Designing a minibinder for the S23 ribosomal protein

The target is the S23 ribosomal protein from Bacteroidia: MRNFEELRVWQDARLLVNDIYKMTATCKDYGFKDQIQRAAVSIMNNIAEGSESGSDPLFVRYLKIAKASCGEVRSMLFLCEDLHYCSADTAISLKNRAILISSSIQKLIEYLNKSNNQESKS

The starting binder is: MKLTEKDFEIFKSFVRFQRSKGASPEETVELFYDYMEKNGLPDSAWDLFSKAFVIVELEIARQ

Predicted starting complex, target first:
Amino acid sequence: MRNFEELRVWQDARLLVNDIYKMTATCKDYGFKDQIQRAAVSIMNNIAEGSESGSDPLFVRYLKIAKASCGEVRSMLFLCEDLHYCSADTAISLKNRAILISSSIQKLIEYLNKSNNQESKS
Amino acid sequence: MKLTEKDFEIFKSFVRFQRSKGASPEETVELFYDYMEKNGLPDSAWDLFSKAFVIVELEIARQ
């Protein structure tokens, strides 16, 4: 596996994390801010940790955590919109970027599991 | 392979079509992966699709 910096899904997660930090920079609801920021960083860091784990089965386990964190971010963006912490357009854009990252993670999981299943059955 | 403005319009039309047929945003992304595979599109098509997807989803939400 290549360095995580070269993984498209990690690069996309990094961009999403940066935009969530920009969106929440002036947010005074510190509990919300802390929670969404930690969820976003979890996407990025679990991809990186999984890539560095040294085995495809371990990578898959980290990717599942990253995918769950995509869902957490998406869930909190509904609340972000409801509470007017960002514009509707911003919330919609970020939610859909989280969907794209989640789908990319799932395709990577499927790719890794396909290789593992063939090797483990031999 | 070079992706053009025509390809961008095609990808936006893909998203609009799938959504008009009742596909969710998530289902639309999965259908695009299938389209990429069937047509042998390069990985750079994903970047262009991602931009088209967000734009169309914003259009839909504004209706």

All structures and binding outcomes here are computational predictions, not measurements.

1. The first candidate is V29->A, in binder helix 2, where valine rests against target L100 and S103. Compared with the starting design, it produces tighter predicted binding. Alanine only grazes those residues, while binder P25 gains contact with target I99 and binder E30 loses its salt bridge to target K107. The smaller side chain may let the helix settle differently. This becomes the current lead.

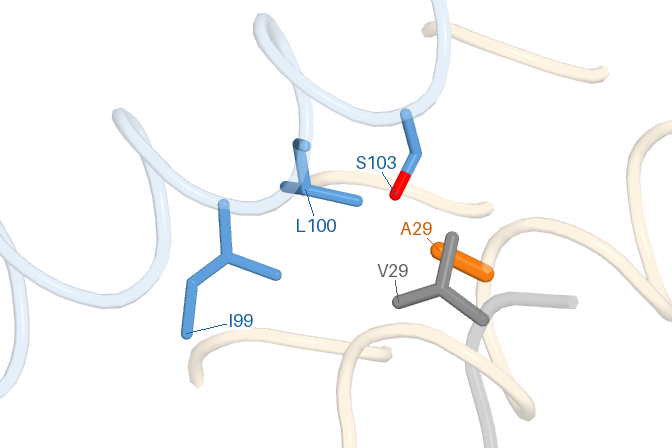
V29->A near target I99, L100 and S103, with the old side chain gray, the new one orange and target residues blue. The close-ups each come from a single predicted structure, whose polar contacts are dashed; the description keeps to bonds found in a majority of the models.

2. P25->M replaces the helix 2 proline lying against target I99. The variant's affinity is estimated to be far lower than the current lead's. No reliable bound arrangement emerges, perhaps because a long, flexible methionine cannot fit where the compact ring sits.

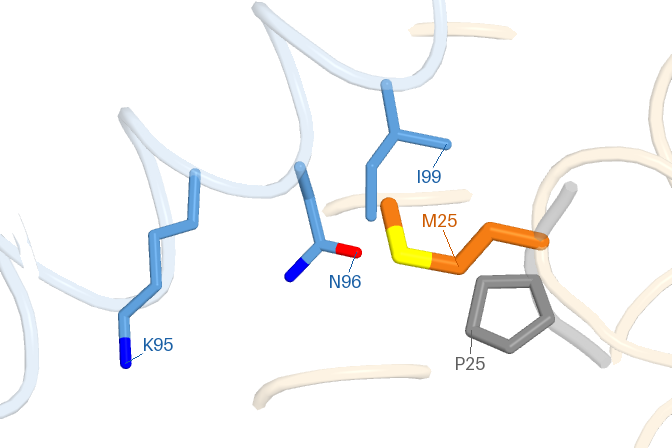
P25->M laid onto the earlier design's pose, with target K95, N96 and I99.

3. A61->G removes the methyl group that meets target I92 near the end of binder helix 3. Predicted binding after the mutation is weaker. Glycine hardly reaches I92, so the loss of a small hydrophobic contact may be responsible.

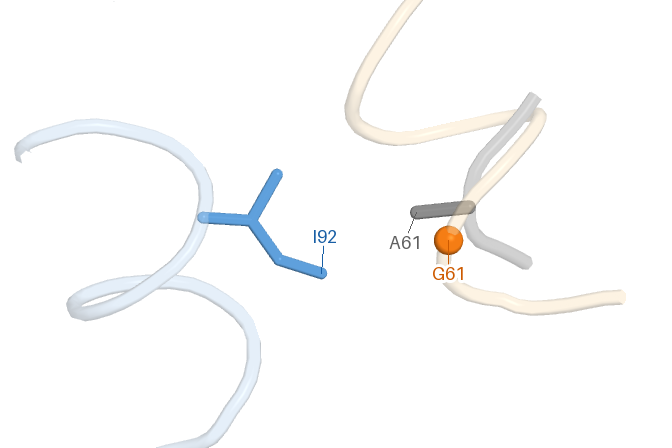
A61->G beside target I92.

4. Y33->H swaps a helix 2 tyrosine that leans on target K107 for a smaller ring. The change decreases the binder's computed affinity. Histidine touches target S103, S104 and K107 and hydrogen bonds to S103, but binder P25 comes away from target I99, and binder E30 from K107. Those losses may outweigh the local gain.

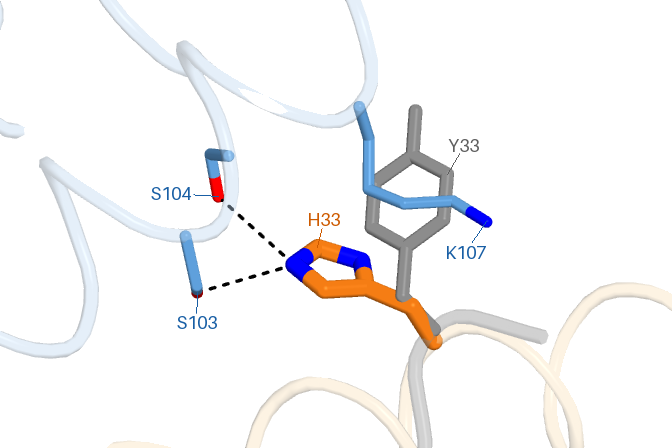
Y33->H with target S103, S104 and K107.

5. D47->P/V54->A/L58->P/A61->I alters helix 3. Binder D47 forms a salt bridge with target R8, and the other three cover target S93, D89 and I92. The set is likely very detrimental to binding, and the binder cannot be placed with confidence. Prolines tend to break helices, a plausible cause, though no mutation is tested alone.

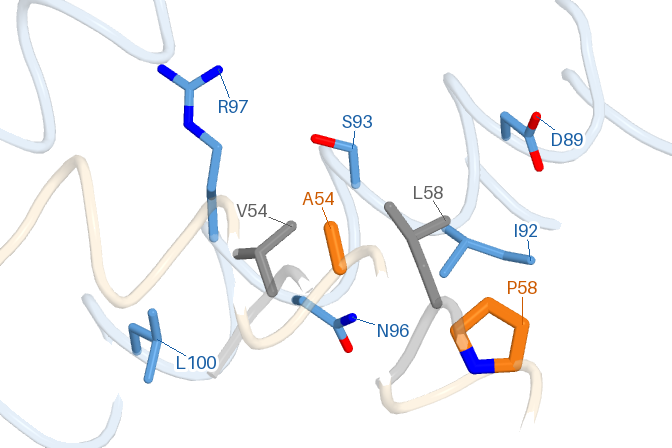
V54->A and L58->P with target D89, I92, S93, N96, R97 and L100.

6. E30->D shortens a helix 2 glutamate that lies against target K107, near the like charge of target E110. Compared with the current lead, it produces looser modelled binding. Aspartate hydrogen bonds to target S103, but binder P25 loses its hold on target I99, which may cost more than the bond returns.

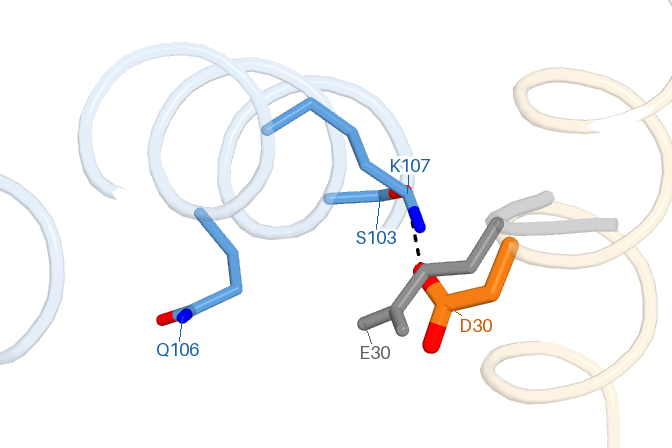
E30->D with target S103, Q106 and K107.

7. A29->K/D43->A/D47->Y/F53->D spans helices 2 and 3. Binder A29 grazes target L100 and S103, D43 brushes target R8, D47 pairs with that arginine, and F53 covers target N96 and L100. Affinity is estimated to be far below the current lead's, with no dependable pose. Putting charges beside hydrophobic L100 is one possible cause.

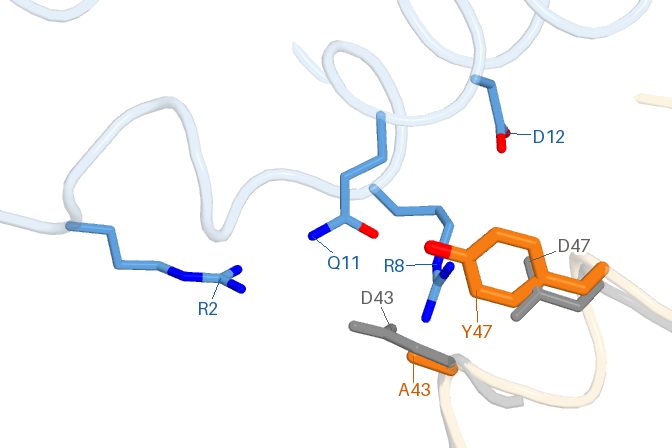
D47->Y and D43->A laid onto the earlier design's pose, with target R2, R8, Q11 and D12.

8. S50->V replaces a helix 3 serine that just reaches target L100. Binding afterward is predicted to be much weaker. Valine does press against L100, but binder F49 loses that leucine and binder A61 loses target I92. The branched side chain may act as a wedge, shifting the helix.

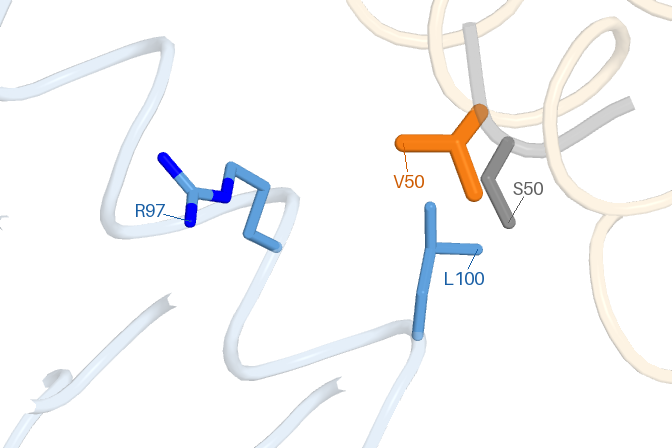
S50->V with target R97 and L100.

9. E26->V/E30->R/D34->L/E57->D changes four acidic binder residues. In helix 2, E26 touches target I99, E30 touches target K107, and D34 forms a salt bridge with that lysine. In helix 3, E57 meets target N96. The changes sharply decrease predicted affinity and leave no trustworthy pose. Removing negative charge near K107 while adding a positive one may contribute.

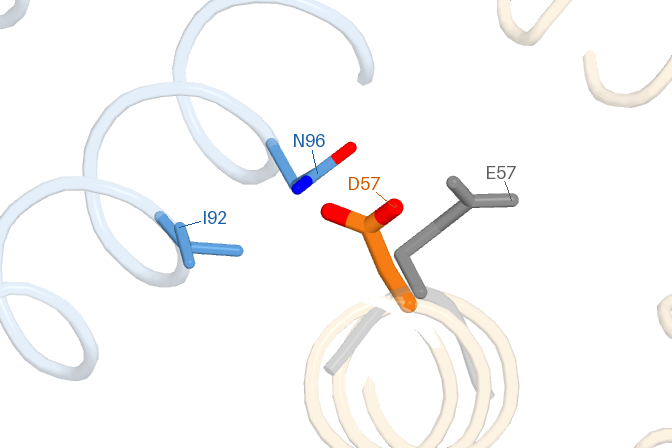
E57->D laid onto the earlier design's pose, with target I92 and N96.

10. Y33->H/M36->I/S44->A/V54->I makes two mutations each in helices 2 and 3. Binder Y33 touches target K107 and V54 touches target S93, while M36 and S44 have no steady partner. The combination is likely beneficial for binding and becomes the current lead. Binder I54 spreads across target S93, N96, R97 and L100, and H33 hydrogen bonds to target S103 and S104. Binder E37 gains a salt bridge to target K107 as E30 leaves it. A44 skims target R8, and I36 makes no steady contact. Since Y33->H alone fares worse, its companions seem to matter, possibly through isoleucine's broader packing.

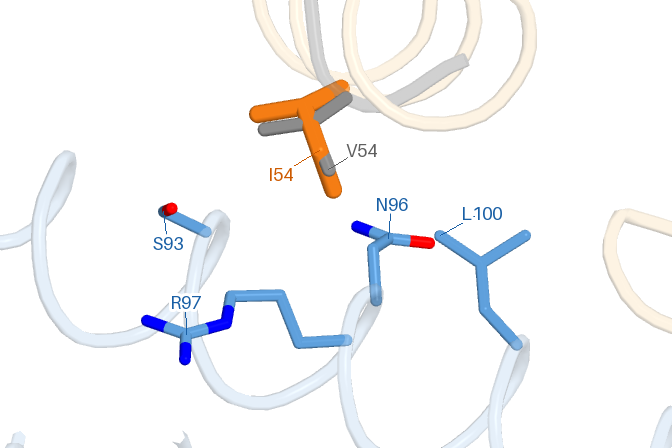
V54->I with target S93, N96, R97 and L100.

11. F17->Y adds a hydroxyl to a helix 1 residue with no lasting target contact. Compared with the current lead, it produces about equivalent predicted binding. Tyrosine also stays off the target, which probably explains the result, and it is not kept.

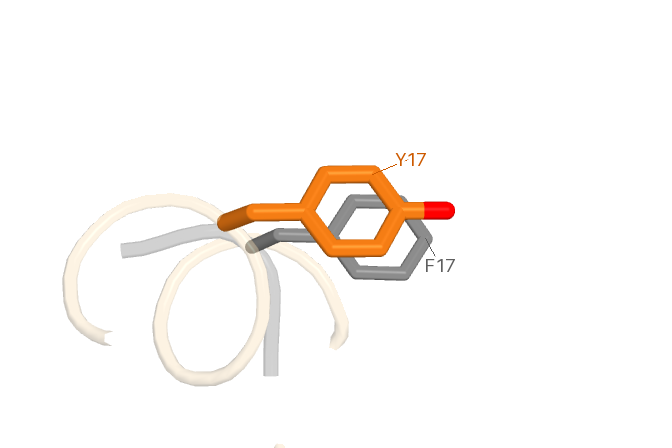
F17->Y, with no target residue close enough to draw.

12. A61->G is now tried on the current lead, where the helix 3 alanine still meets target I92. Affinity is estimated to be close to the lead's, and alanine stays. Glycine again scarcely reaches I92, so the contacts do not explain why the earlier penalty disappears.

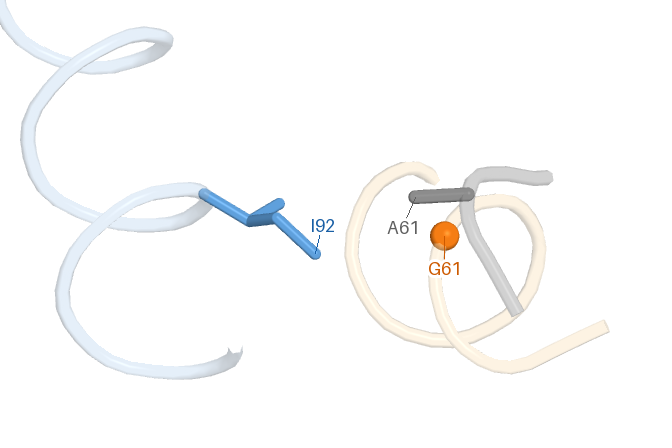
A61->G next to target I92.

13. H33->Y restores tyrosine in helix 2, replacing the histidine bonded to target S103 and S104. Modelled binding after the reversal is weaker. Tyrosine keeps only the contact with target K107, and binder E37 loses its salt bridge there. Histidine is therefore favored in this setting, unlike in candidate 4, suggesting that its value depends on the surrounding residues.

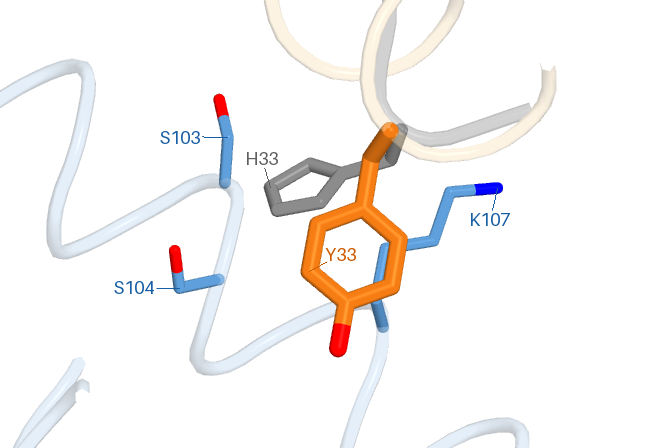
H33->Y with target S103, S104 and K107.

14. E5->Q removes a charge from helix 1, at a position without steady target contact. The change does not appreciably alter computed affinity. Glutamine finds no target partner either, so the interface is probably unaffected, and the lead is unchanged.

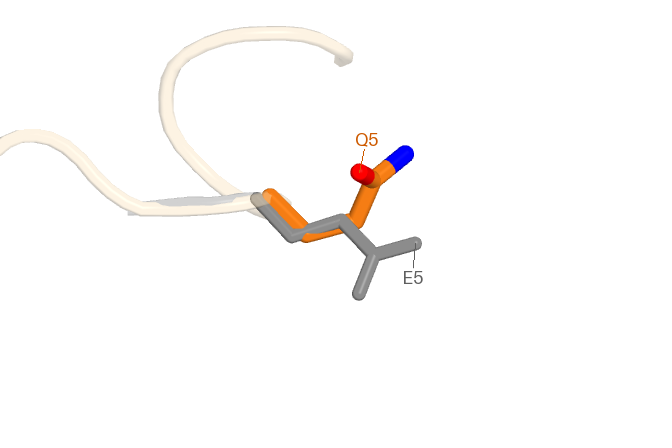
E5->Q, with no target residue near enough to show.

15. E30->D shortens the helix 2 glutamate, which now only brushes target S103. The mutation is likely beneficial for binding and gives the new current lead. Aspartate hydrogen bonds to S103, with a backbone bond as well, and binder E26 gains a bond to target S102, although binder H33 gives up its own to S103. The shorter acid seems to suit this serine-rich patch once the mutations of candidate 10 are in place.

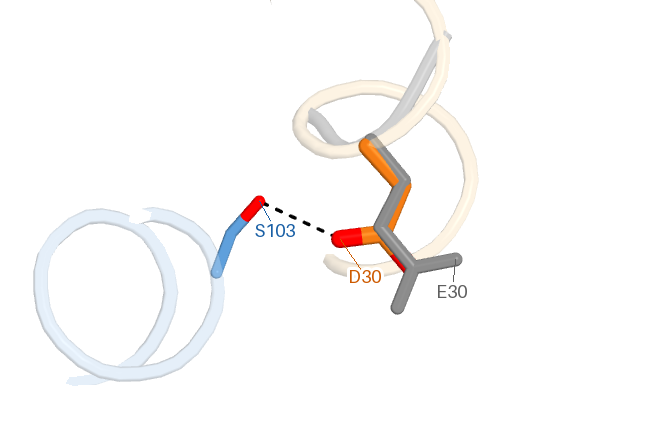
E30->D beside target S103.

16. D43->Q replaces a helix 3 aspartate at the edge of target R8. Against the current lead, it produces roughly equivalent computed binding and is not adopted. Glutamine lies more fully against the arginine, but losing the negative charge may cancel that gain.

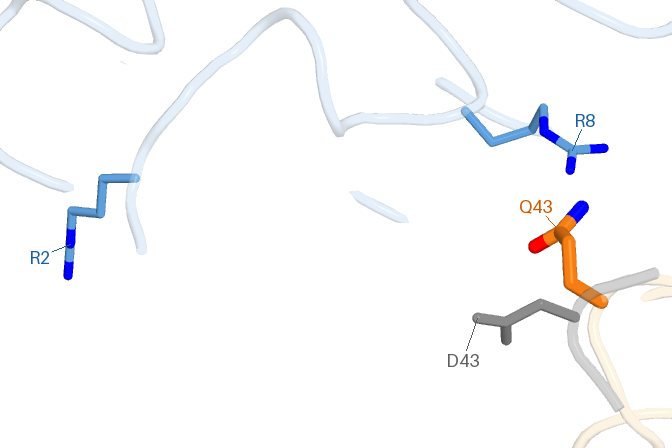
D43->Q with target R2 and R8.

17. E26->T/D30->P/F53->A/A61->S affects helices 2 and 3. Binder E26 forms a salt bridge with target K67 and contacts target I99 and S102, while D30 bonds to target S103. Binder F53 covers target N96 and L100, and A61 meets target I92. Estimated affinity is far lower than the current lead's, and no pose is convincing. Lost polar bonds, a missing aromatic ring and a proline within a helix could all contribute.

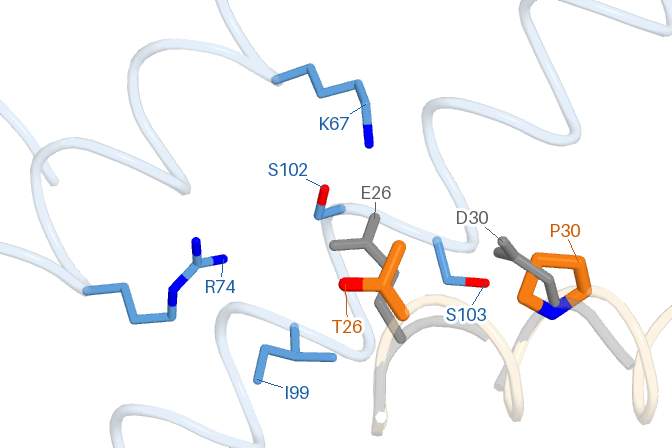
E26->T and D30->P laid onto the earlier design's pose, with target K67, R74, I99, S102 and S103.

18. A44->Q lengthens a helix 3 residue that skims target R8. Expected binding afterward is about the same, so alanine remains. Glutamine makes equally little contact, suggesting a position at the rim of the interface.

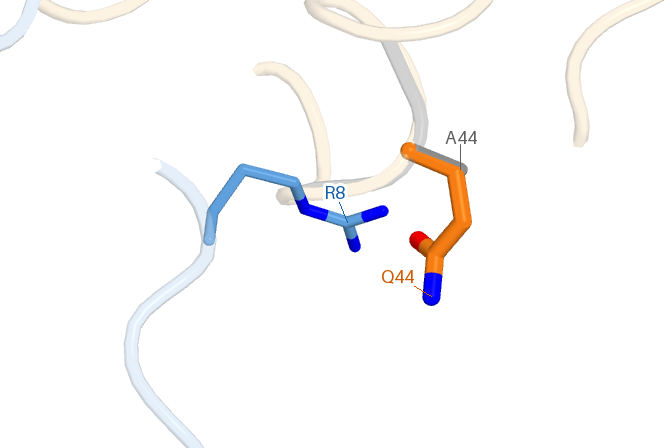
A44->Q beside target R8.

19. E37->Y/A44->Y/D47->E/F53->S changes one helix 2 residue and three in helix 3. Binder E37 and D47 form salt bridges with target K107 and R8 respectively, A44 skims R8, and F53 covers target N96 and L100. The set is likely very detrimental to binding. Both bridges vanish, and Y44 adds little contact. Binder S53 hydrogen bonds to N96 but leaves L100, while binder E57 and A61 lose target N96 and I92. These losses probably add up, though their shares cannot be separated.

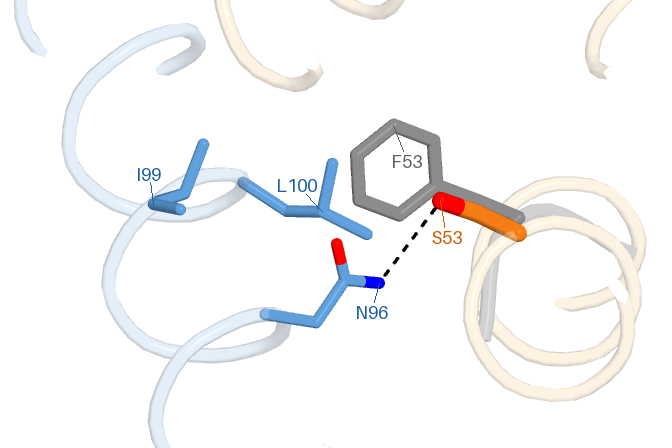
F53->S with target N96, I99 and L100.

The best design is candidate 15, which carries V29->A/E30->D/Y33->H/M36->I/S44->A/V54->I and is predicted to bind far better than the start: MKLTEKDFEIFKSFVRFQRSKGASPEETADLFHDYIEKNGLPDAAWDLFSKAFIIVELEIARQ

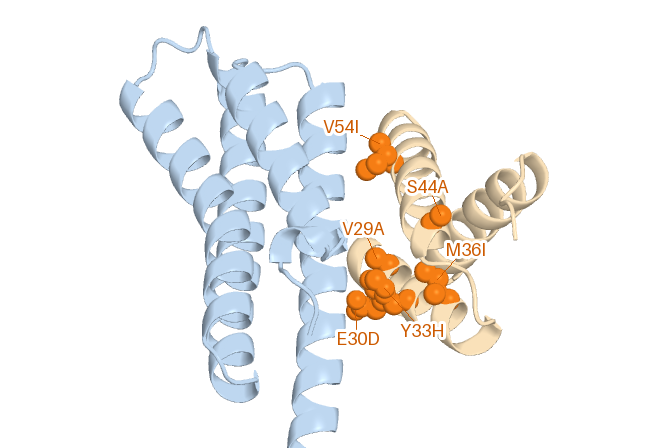
The final complex, with the target pale blue, the binder pale orange and side chains that differ from the start as orange spheres.

For this target, the predictions favor a hydrophobic center flanked by polar contacts. On binder helix 3, large nonpolar side chains at W46, F49, F53 and I54 gather around target L100, while L58 and A61 cover target I92. On helix 2, compact P25 sits against target I99. Small residues are preferred at binder positions 29 and 50, where valine fares worse than alanine and serine respectively.

Target serines S102, S103 and S104 are matched by hydrogen bonding partners at binder E26, D30 and H33, though the last two are favored only alongside other mutations. Complementary charges ring the site, with binder E26, E37, D47 and R62 pairing with target K67, K107, R8 and D89 in that order.

The predictions argue against methionine at binder position 25, and against combinations that put prolines within the contact helices, replace F53 or strip away the salt bridges. They also suggest judging each mutation across the whole interface, since a contact gained at one position can cost others elsewhere.